# Side-chain changes in a nanobody against a Shewanella rhodanese-like domain

The target is a rhodanese-like domain-containing protein from Shewanella, possibly represented here by a single domain.

Target sequence: MQTMPAVEVELASKAQCREWVCQKCQILDVRGEAEFAADHYPGALNIPLDRLADWARQQNCKAPLVLYCGKGIRAQMGINQLRDLGFTQLANGGSLAQLKETLG

Starting nanobody (VHH): QVQLQESGGGLVQPGGSLRLSCIASGRTFGILWMGWFRQVPGKERTFVSGIFISSDTEYYVNSVKGRFTISRDRAKNTVYLQMNSLKPEDTAVYYCAAEEFDDDDLYWGQGTQVTVSS

The two are predicted to dock like this:
């Protein structure tokens, strides 16, 4: 039984996530490599959070990105970092399970 | 299990400083990052700052950038939050948190009260 205190993250709405995935946005899994290898959203790139800044420096900062992780916390940390690097179209997809439920 | 114990909270005037400490013990080898959340009564816990153990990469919420500094002592499995230029809106219970590799759950300390009031 997971009895966790509620933690506030800036989750994107289901409608926002669906809209951006329909526009073929990039989906980033910011979990570790072992977590990604065990299961991940089809087509997602695995960019572990502590390597995200290096990856981002080679990207177009206007491209829409959806980030997800285990609970959305690492995704929110990554989104805050990418905003500092000039990214403007960012969505927090929450957990892998939430993303699968939202996008199918 | 990892176990977290905070200390360093207290009452301070606006503009003052406090240093929070969090000691990790038990099964610590799998920790990805340690950090701090804070909670005002009636609201959810919100992220304040975190540090990745392998890289020492620091993360901050915008409202504390330039005022708070996270650091760690590798020899003591301890993470610190230096809080400078404190404001009344920083008043909260501060919780140490850790996320382990391959675990979706956060581990939490018991919390330490920080009160900023004139």
């Amino acid at each position: 039984m997971q009895t966790m205190p509620a933690v506030e993250v800036e989750l994107a709405s289901k409608a926002q996530c669906r809209e951006w995935v329909c526009q073929k946005c990039q989906i980033l899994d910011v979990r570790g490599e072992a977590e990604f290898a065990a299961d991940h959203y089809p087509g997602a790139l695995n960019i572990p959070l502590d390597r995200l800044a290096d990856w981002a420096r080679q990207q177009n900062c206007k491209a829409p990105l959806v980030l997800y992780c285990g609970k959305g916390i690492r995704a929110q940390m990554g989104i805050n970092q990418l905003r500092d690097l000039g990214f403007t179209q960012l969505a927090n997809g929450g957990s892998l399970a939430q993303l699968k439920e939202t996008l199918g | 299990q990892v176990q977290l114990q905070e200390s360093g909270g207290g009452l301070v005037q606006p503009g003052g400083s406090l240093r929070l400490s969090c000691i990790a013990s038990g099964r610590t080898f799998g920790i990805l990052w340690m950090g701090w959340f804070r909670q005002v009564p009636g609201k959810e816990r919100t992220f304040v700052s975190g540090i990745f153990i392998s890289s020492d990469t620091e993360y901050y919420v915008n409202s504390v950038k330039g005022r708070f500094t996270i650091s760690r002592d590798r020899a003591k499995n301890t993470v610190y939050l230096q809080m400078n230029s404190l404001k009344p809106e920083d008043t909260a219970v501060y919780y140490c948190a850790a996320e382990e590799f391959d675990d979706d759950d956060l581990y939490w300390g018991q919390g330490t009260q920080v009160t900023v009031s004139s």

Residues are numbered sequentially along each chain, without an antibody numbering scheme. The target's site spans an N-terminal stretch from Met4 to Glu8, a helical surface bearing Ile73, Arg74 and Met77, and flanking residues including Glu35, Leu49 and Asp50.

All structures and binding effects below are model predictions, not experimental findings. Each mutant is made from and compared with the reference, the best design up to that point.

## CDR1 and CDR3 around the target's helical surface

L32V shortens a CDR1 leucine that rests against the target's Arg74. The change is predicted to impair binding. No reliable pose emerges, so the cause is uncertain, but valine may be too short to reach the arginine.

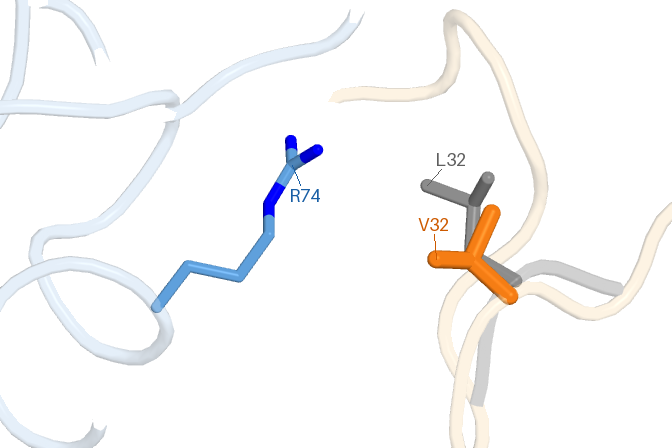
L32V beside the target's Arg74, with the old side chain in gray, the new one in orange and target residues in blue. The close-ups each come from a single predicted structure, whose polar contacts are dashed; the description keeps to bonds found in a majority of the models.

The F101L/D105E mutant alters two CDR3 residues: Phe101, which has no steady partner, and Asp105, which lies against the target's Met4. Its predicted binding is on par with that of the reference. Leu101 meets the target's Glu35, while Glu105 only grazes Lys71, so a small gain and loss may cancel.

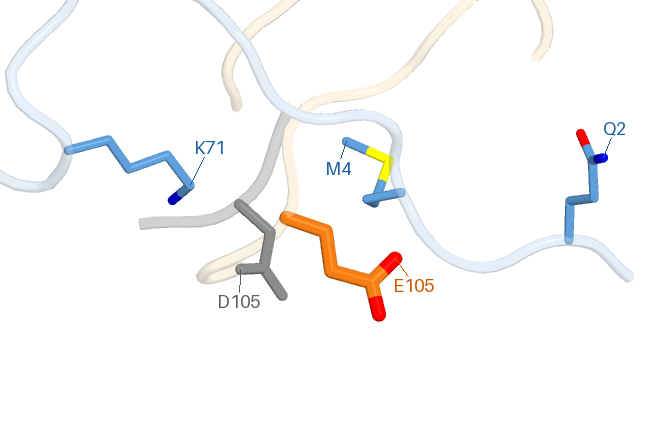
D105E with the target's Gln2, Met4 and Lys71.

Carrying L32M, again at the leucine that touches the target's Arg74, the modeled complex appears about as stable as the reference. Methionine keeps that contact, consistent with a need for a nonpolar side chain longer than valine.

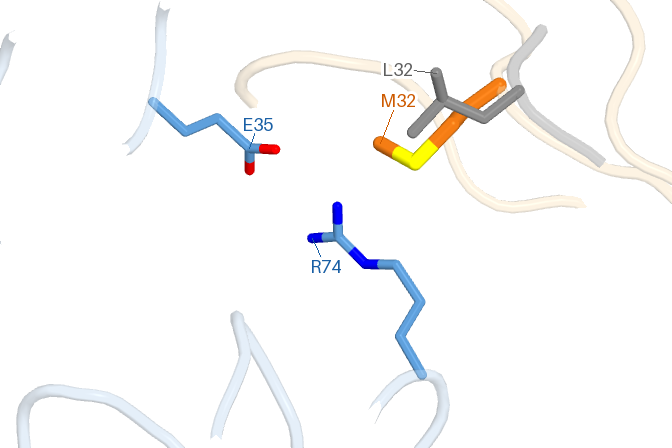
L32M with the target's Glu35 and Arg74.

D105G and L106W replace CDR3 residues that both contact the target's Met4, with Leu106 also touching Ile73. Once they are made, the binder is expected to grip far more loosely, and it has no dependable pose. Tryptophan may crowd this nonpolar patch, or glycine may loosen the loop.

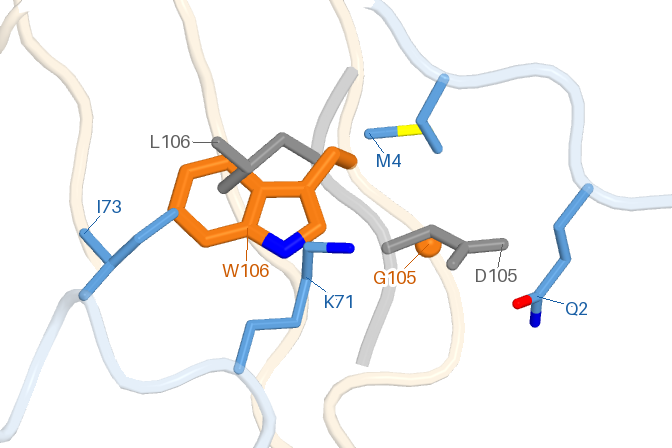
L106W and D105G, laid onto the reference pose, with the target's Gln2, Met4, Lys71 and Ile73.

The binder's Trp33 covers the target's Ile73 and Met77, while its Asp104 touches Gly70 and sits near the like-charged Glu35. Were it to take on W33L and D104Q, the predicted result would be a loss of binding. The pose is unresolved. Losing the broad indole ring plausibly outweighs any relief of repulsion, although the two changes are not separated.

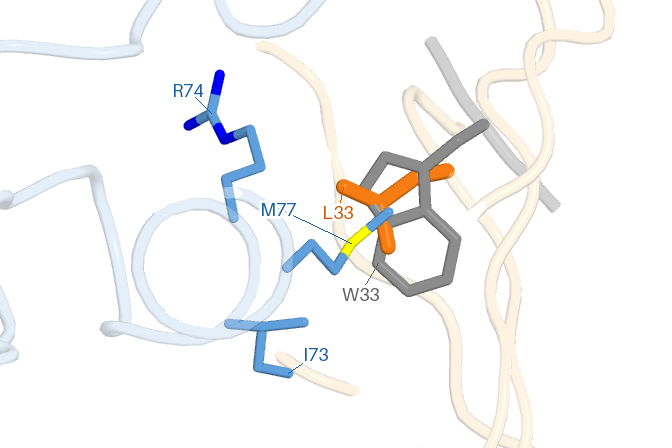
W33L with the target's Ile73, Arg74 and Met77.

D102R reverses another CDR3 charge near the target's Glu35 and appears, in the model, to leave binding about the same. Arg102 merely brushes the target's Ala34 and forms no salt bridge, which may explain the lack of benefit. Elsewhere, the binder's Trp33 meets Arg74 and its Asp104 gains a backbone hydrogen bond with Lys71.

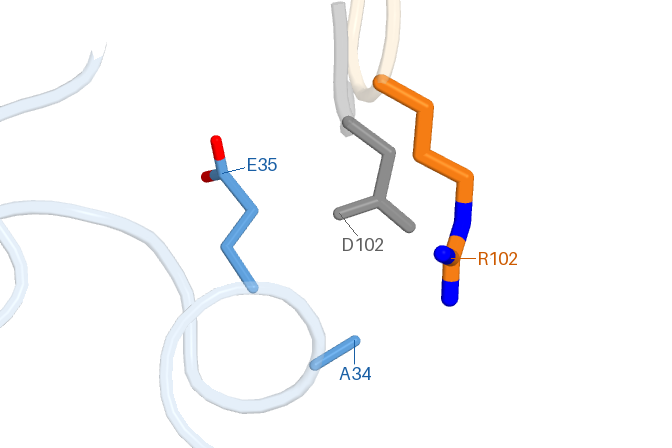
D102R with the target's Ala34 and Glu35.

## CDR2 and the neighboring loops

The F52L mutant replaces a CDR2 ring that lies on the target's Leu49 and Asp50. Its predicted binding is stronger, and it becomes the reference. Leu52 keeps both partners, while the binder's Trp33 gains the target's Arg74 and its Phe101 gains Glu35. The smaller side chain may let the adjacent loops settle closer.

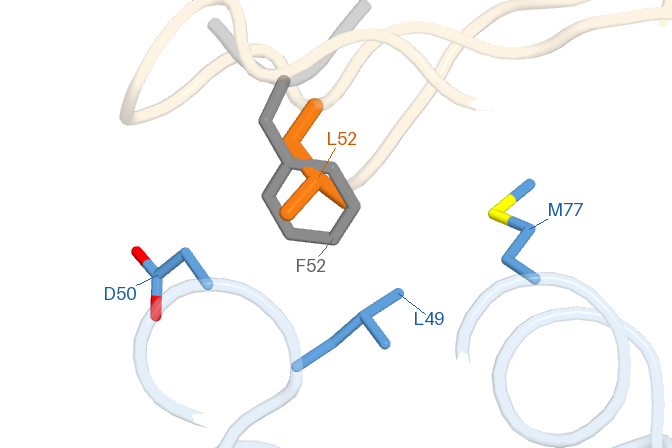
F52L with the target's Leu49, Asp50 and Met77.

The binder's Trp33 now spans the target's Ile73, Arg74 and Met77. Carrying W33F, the modeled complex appears far less stable than the reference. No trustworthy pose is obtained. Together with the Leu33 mutant, this suggests that the full size of the indole matters and that aromaticity alone is insufficient.

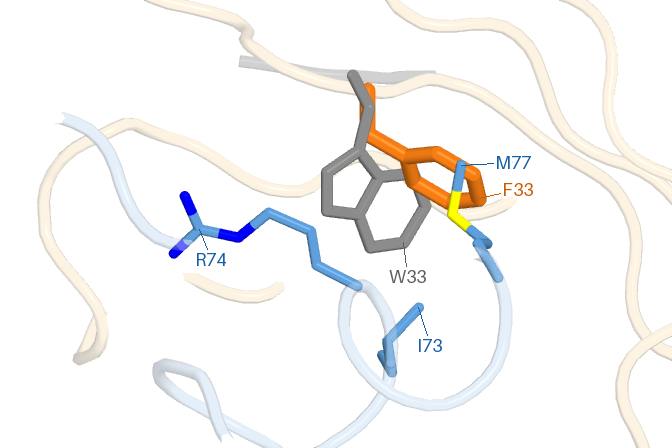
W33F with the target's Ile73, Arg74 and Met77.

In the reference, the binder's Ser54 hydrogen-bonds to the target's Asp50, and its Phe101 contacts Ala34 and Glu35. Once S54D and F101L are made, the binder is predicted to grip more tightly, and both are carried forward into a new reference. Asp54 has no steady partner, Leu101 keeps Glu35, and the framework's Lys65 adds packing to its salt bridge with the target's Asp84. These contacts do not clearly explain the gain, and neither change can be credited alone.

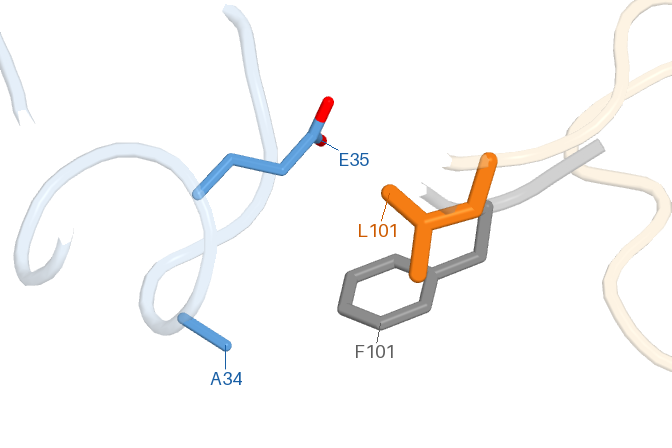
F101L with the target's Ala34 and Glu35.

## CDR3 beside the target's Glu35 and Lys71

The binder's Leu101 rests on the target's Glu35, and its Asp105 on Met4. Were it to take on L101N and D105E, the expected result would be weaker binding. Asn101 makes no lasting contact, and Glu105 just skims the target's Lys71. A short polar amide may be a poor substitute for leucine against the glutamate's aliphatic stem.

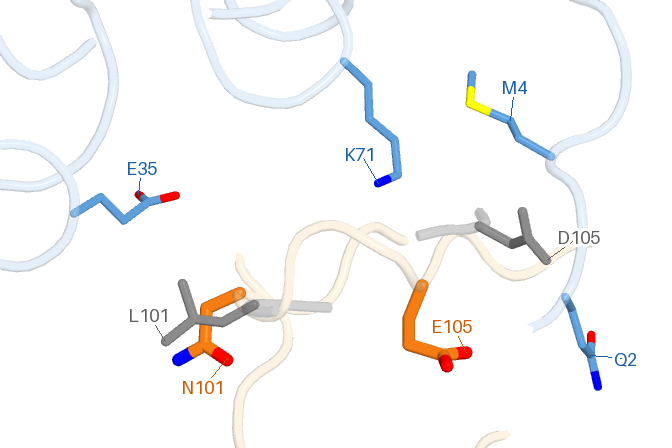
D105E and L101N with the target's Gln2, Met4, Glu35 and Lys71.

L101K and D103Y replace that same leucine and an aspartate linked to the target's Lys71 by a backbone hydrogen bond. In the model, the pair appears to impair binding. Neither new residue holds a steady contact, despite lysine's potential to pair with Glu35. Either lost interaction could be responsible.

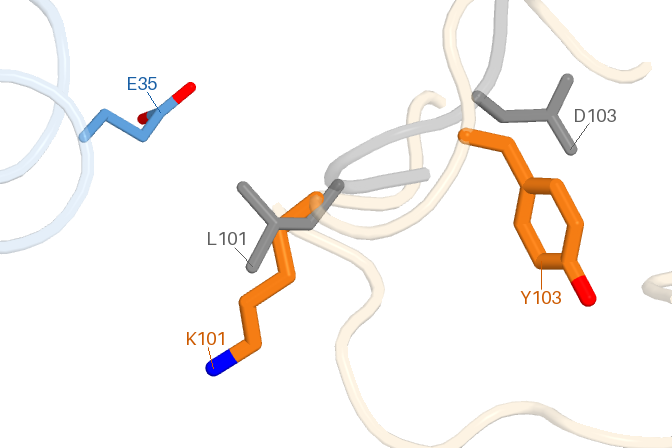
D103Y and L101K near the target's Glu35.

## The base of CDR2 and the CDR3 loop

The G50P/L52V mutant alters the binder's Gly50, which grazes the target's Met77, and its Leu52, which lies on Leu49 and Asp50. Predicted binding is far weaker than that of the reference. Pro50 packs against Met77, but Val52 only brushes Leu49 and Met77. Hydrogen bonds from the binder's Ser55 to Asp50 and from its Tyr59 to the Leu49 backbone vanish, as does Lys65 packing on Asp84. Proline may distort the strand, and valine may lack reach.

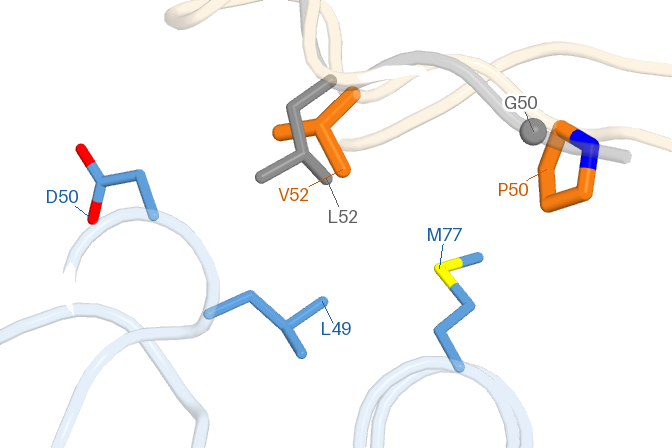
L52V and G50P with the target's Leu49, Asp50 and Met77.

Carrying G50V and L101R, at the residues facing the target's Met77 and Glu35 respectively, the modeled complex appears less stable. Val50 contacts Met77, and Arg101 touches Glu35 without a salt bridge. The binder loses packing of Trp33 on Met77, Tyr59 on Gln81 and Lys65 on Asp84. Valine may displace its neighbors, but arginine could equally be at fault.

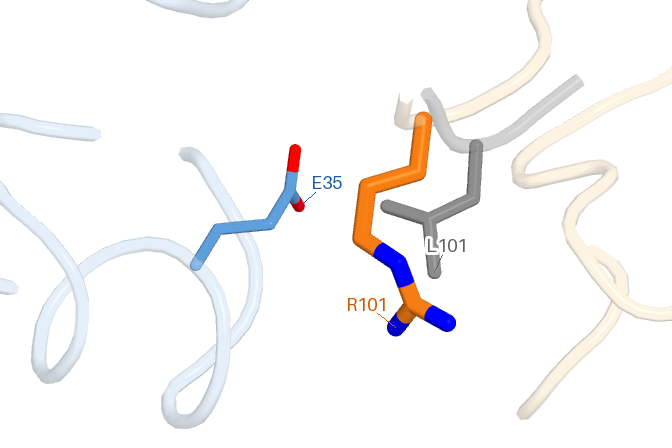
L101R beside the target's Glu35.

D102E and D105E lengthen two CDR3 aspartates, the first now without a steady partner and the second against the target's Met4. Once they are made, the binder is expected to grip about as tightly as the reference. Glu102 remains free and Glu105 grazes the target's Lys71, suggesting that acid length matters little here.

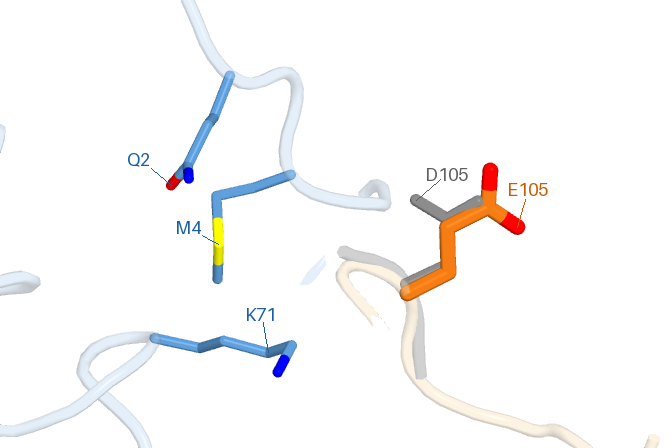
D105E with the target's Gln2, Met4 and Lys71.

Were the binder to take on G50I, beside the target's Met77, and D103E, at the backbone hydrogen bond with Lys71, the predicted result would be essentially no change in binding. Ile50 packs on Met77 and Glu103 keeps the bond. The packing lost with G50V/L101R is lost again, perhaps offset by new contacts of the binder's Leu32 with Glu35 and its Thr57 with Asp50. Bulk at position 50 thus need not be costly, which casts suspicion on Arg101 in that earlier mutant.

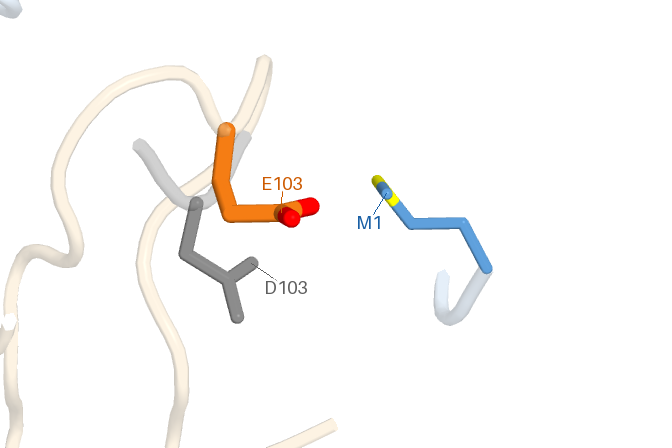
D103E with the target's Met1.

## CDR3 from the target's Glu35 to Met4

L101R and D103W replace the binder residues that contact the target's Glu35 and Lys71, and are predicted to impair binding. Arg101 only skims the target's Gly32, Glu35 and Arg74, and Trp103 grazes Glu35. The binder's Asp104 takes over the Lys71 hydrogen bond and touches Gly70, but approaches the like-charged Glu35. Its Trp33 loses Arg74 and its Ser55 loses Asp50, suggesting that the bulky pair shifts the pose.

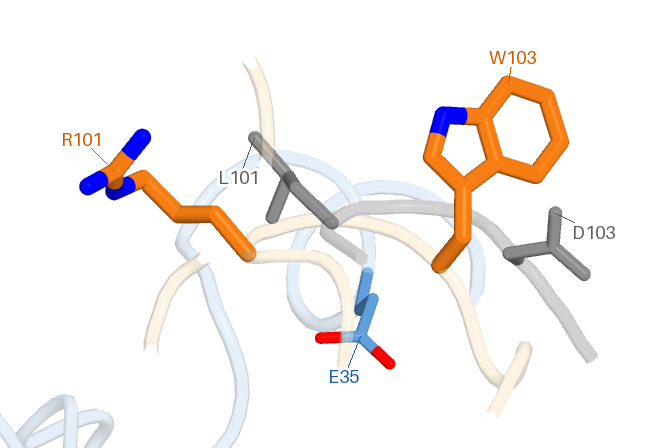
L101R and D103W near the target's Glu35, with the reference laid onto the mutant's pose.

The D105E mutant alters only the aspartate resting on the target's Met4. Its predicted binding is on par with that of the reference. Glu105 keeps the contact, and this tolerance points to L101N as the likelier cause of the L101N/D105E result.

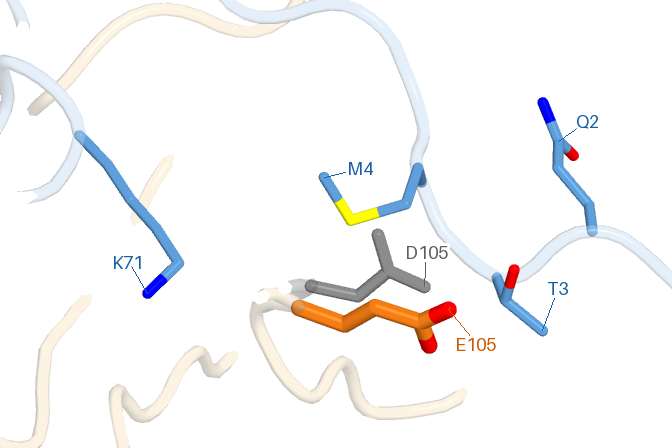
D105E with the target's Gln2, Thr3, Met4 and Lys71.

The binder's Ser55 touches and hydrogen-bonds to the target's Asp50, while its Leu106 contacts Met4, Lys71 and Ile73. Carrying S55N and L106V, the modeled complex appears less stable. Asn55 retains only the hydrogen bond, and Val106 only Ile73. The binder's Asp104 gains a backbone hydrogen bond with Lys71, but its Glu99 loses both packing and a salt bridge there, and its Leu52 loses Leu49. Valine may underfill the patch, though asparagine may also contribute.

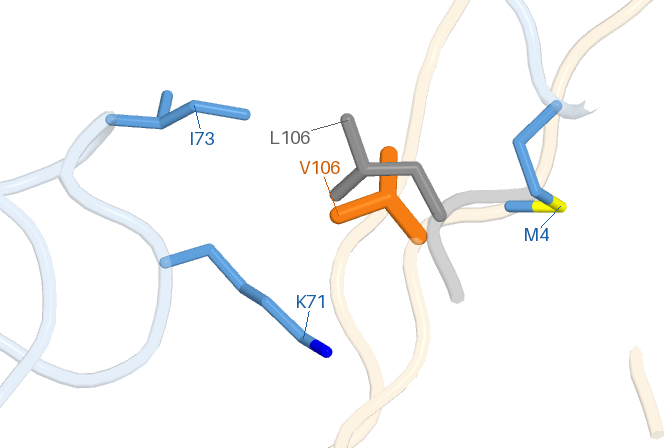
L106V with the target's Met4, Lys71 and Ile73.

## The complete interface

The best design combines F52L, S54D and F101L. It is predicted to bind far better than the starting nanobody, with moderate confidence in the modeled interface.

Final sequence: QVQLQESGGGLVQPGGSLRLSCIASGRTFGILWMGWFRQVPGKERTFVSGILIDSDTEYYVNSVKGRFTISRDRAKNTVYLQMNSLKPEDTAVYYCAAEELDDDDLYWGQGTQVTVSS

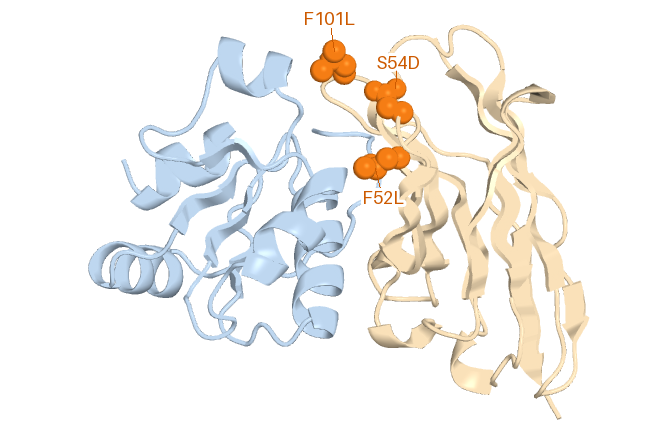
The whole final complex, with the target in pale blue, the binder in pale orange and side chains that differ from the start as orange spheres.

The predictions favor a nonpolar core on the binder: tryptophan at 33 across the target's Ile73, Arg74 and Met77, leucine at 52 against Leu49, and leucine at 106 between Met4 and Ile73. They also favor leucine at 101 beside Glu35, obtained together with aspartate at 54, and accept leucine or methionine at 32.

Around this core, the binder's Ser55 and Tyr59 hydrogen-bond to the target's Asp50 and Leu49 backbone, Glu99 pairs with Lys71 and Arg74, and Lys65 pairs with Asp84. Framework residues Phe37, Glu44, Arg45, Thr46 and Trp108 hold the target's N-terminal stretch, and Phe47 covers Met77. Of these supporting positions, only 55 is varied. Either acidic residue appears acceptable at binder positions 102, 103 and 105.

The predictions disfavor valine at 32 and smaller side chains at 33. On the less certain evidence of paired changes, they also disfavor proline at 50, valine at 52, polar or basic residues at 101, aromatics at 103, and tryptophan or valine at 106. Positive charges placed near the target's Glu35 bring no predicted gain.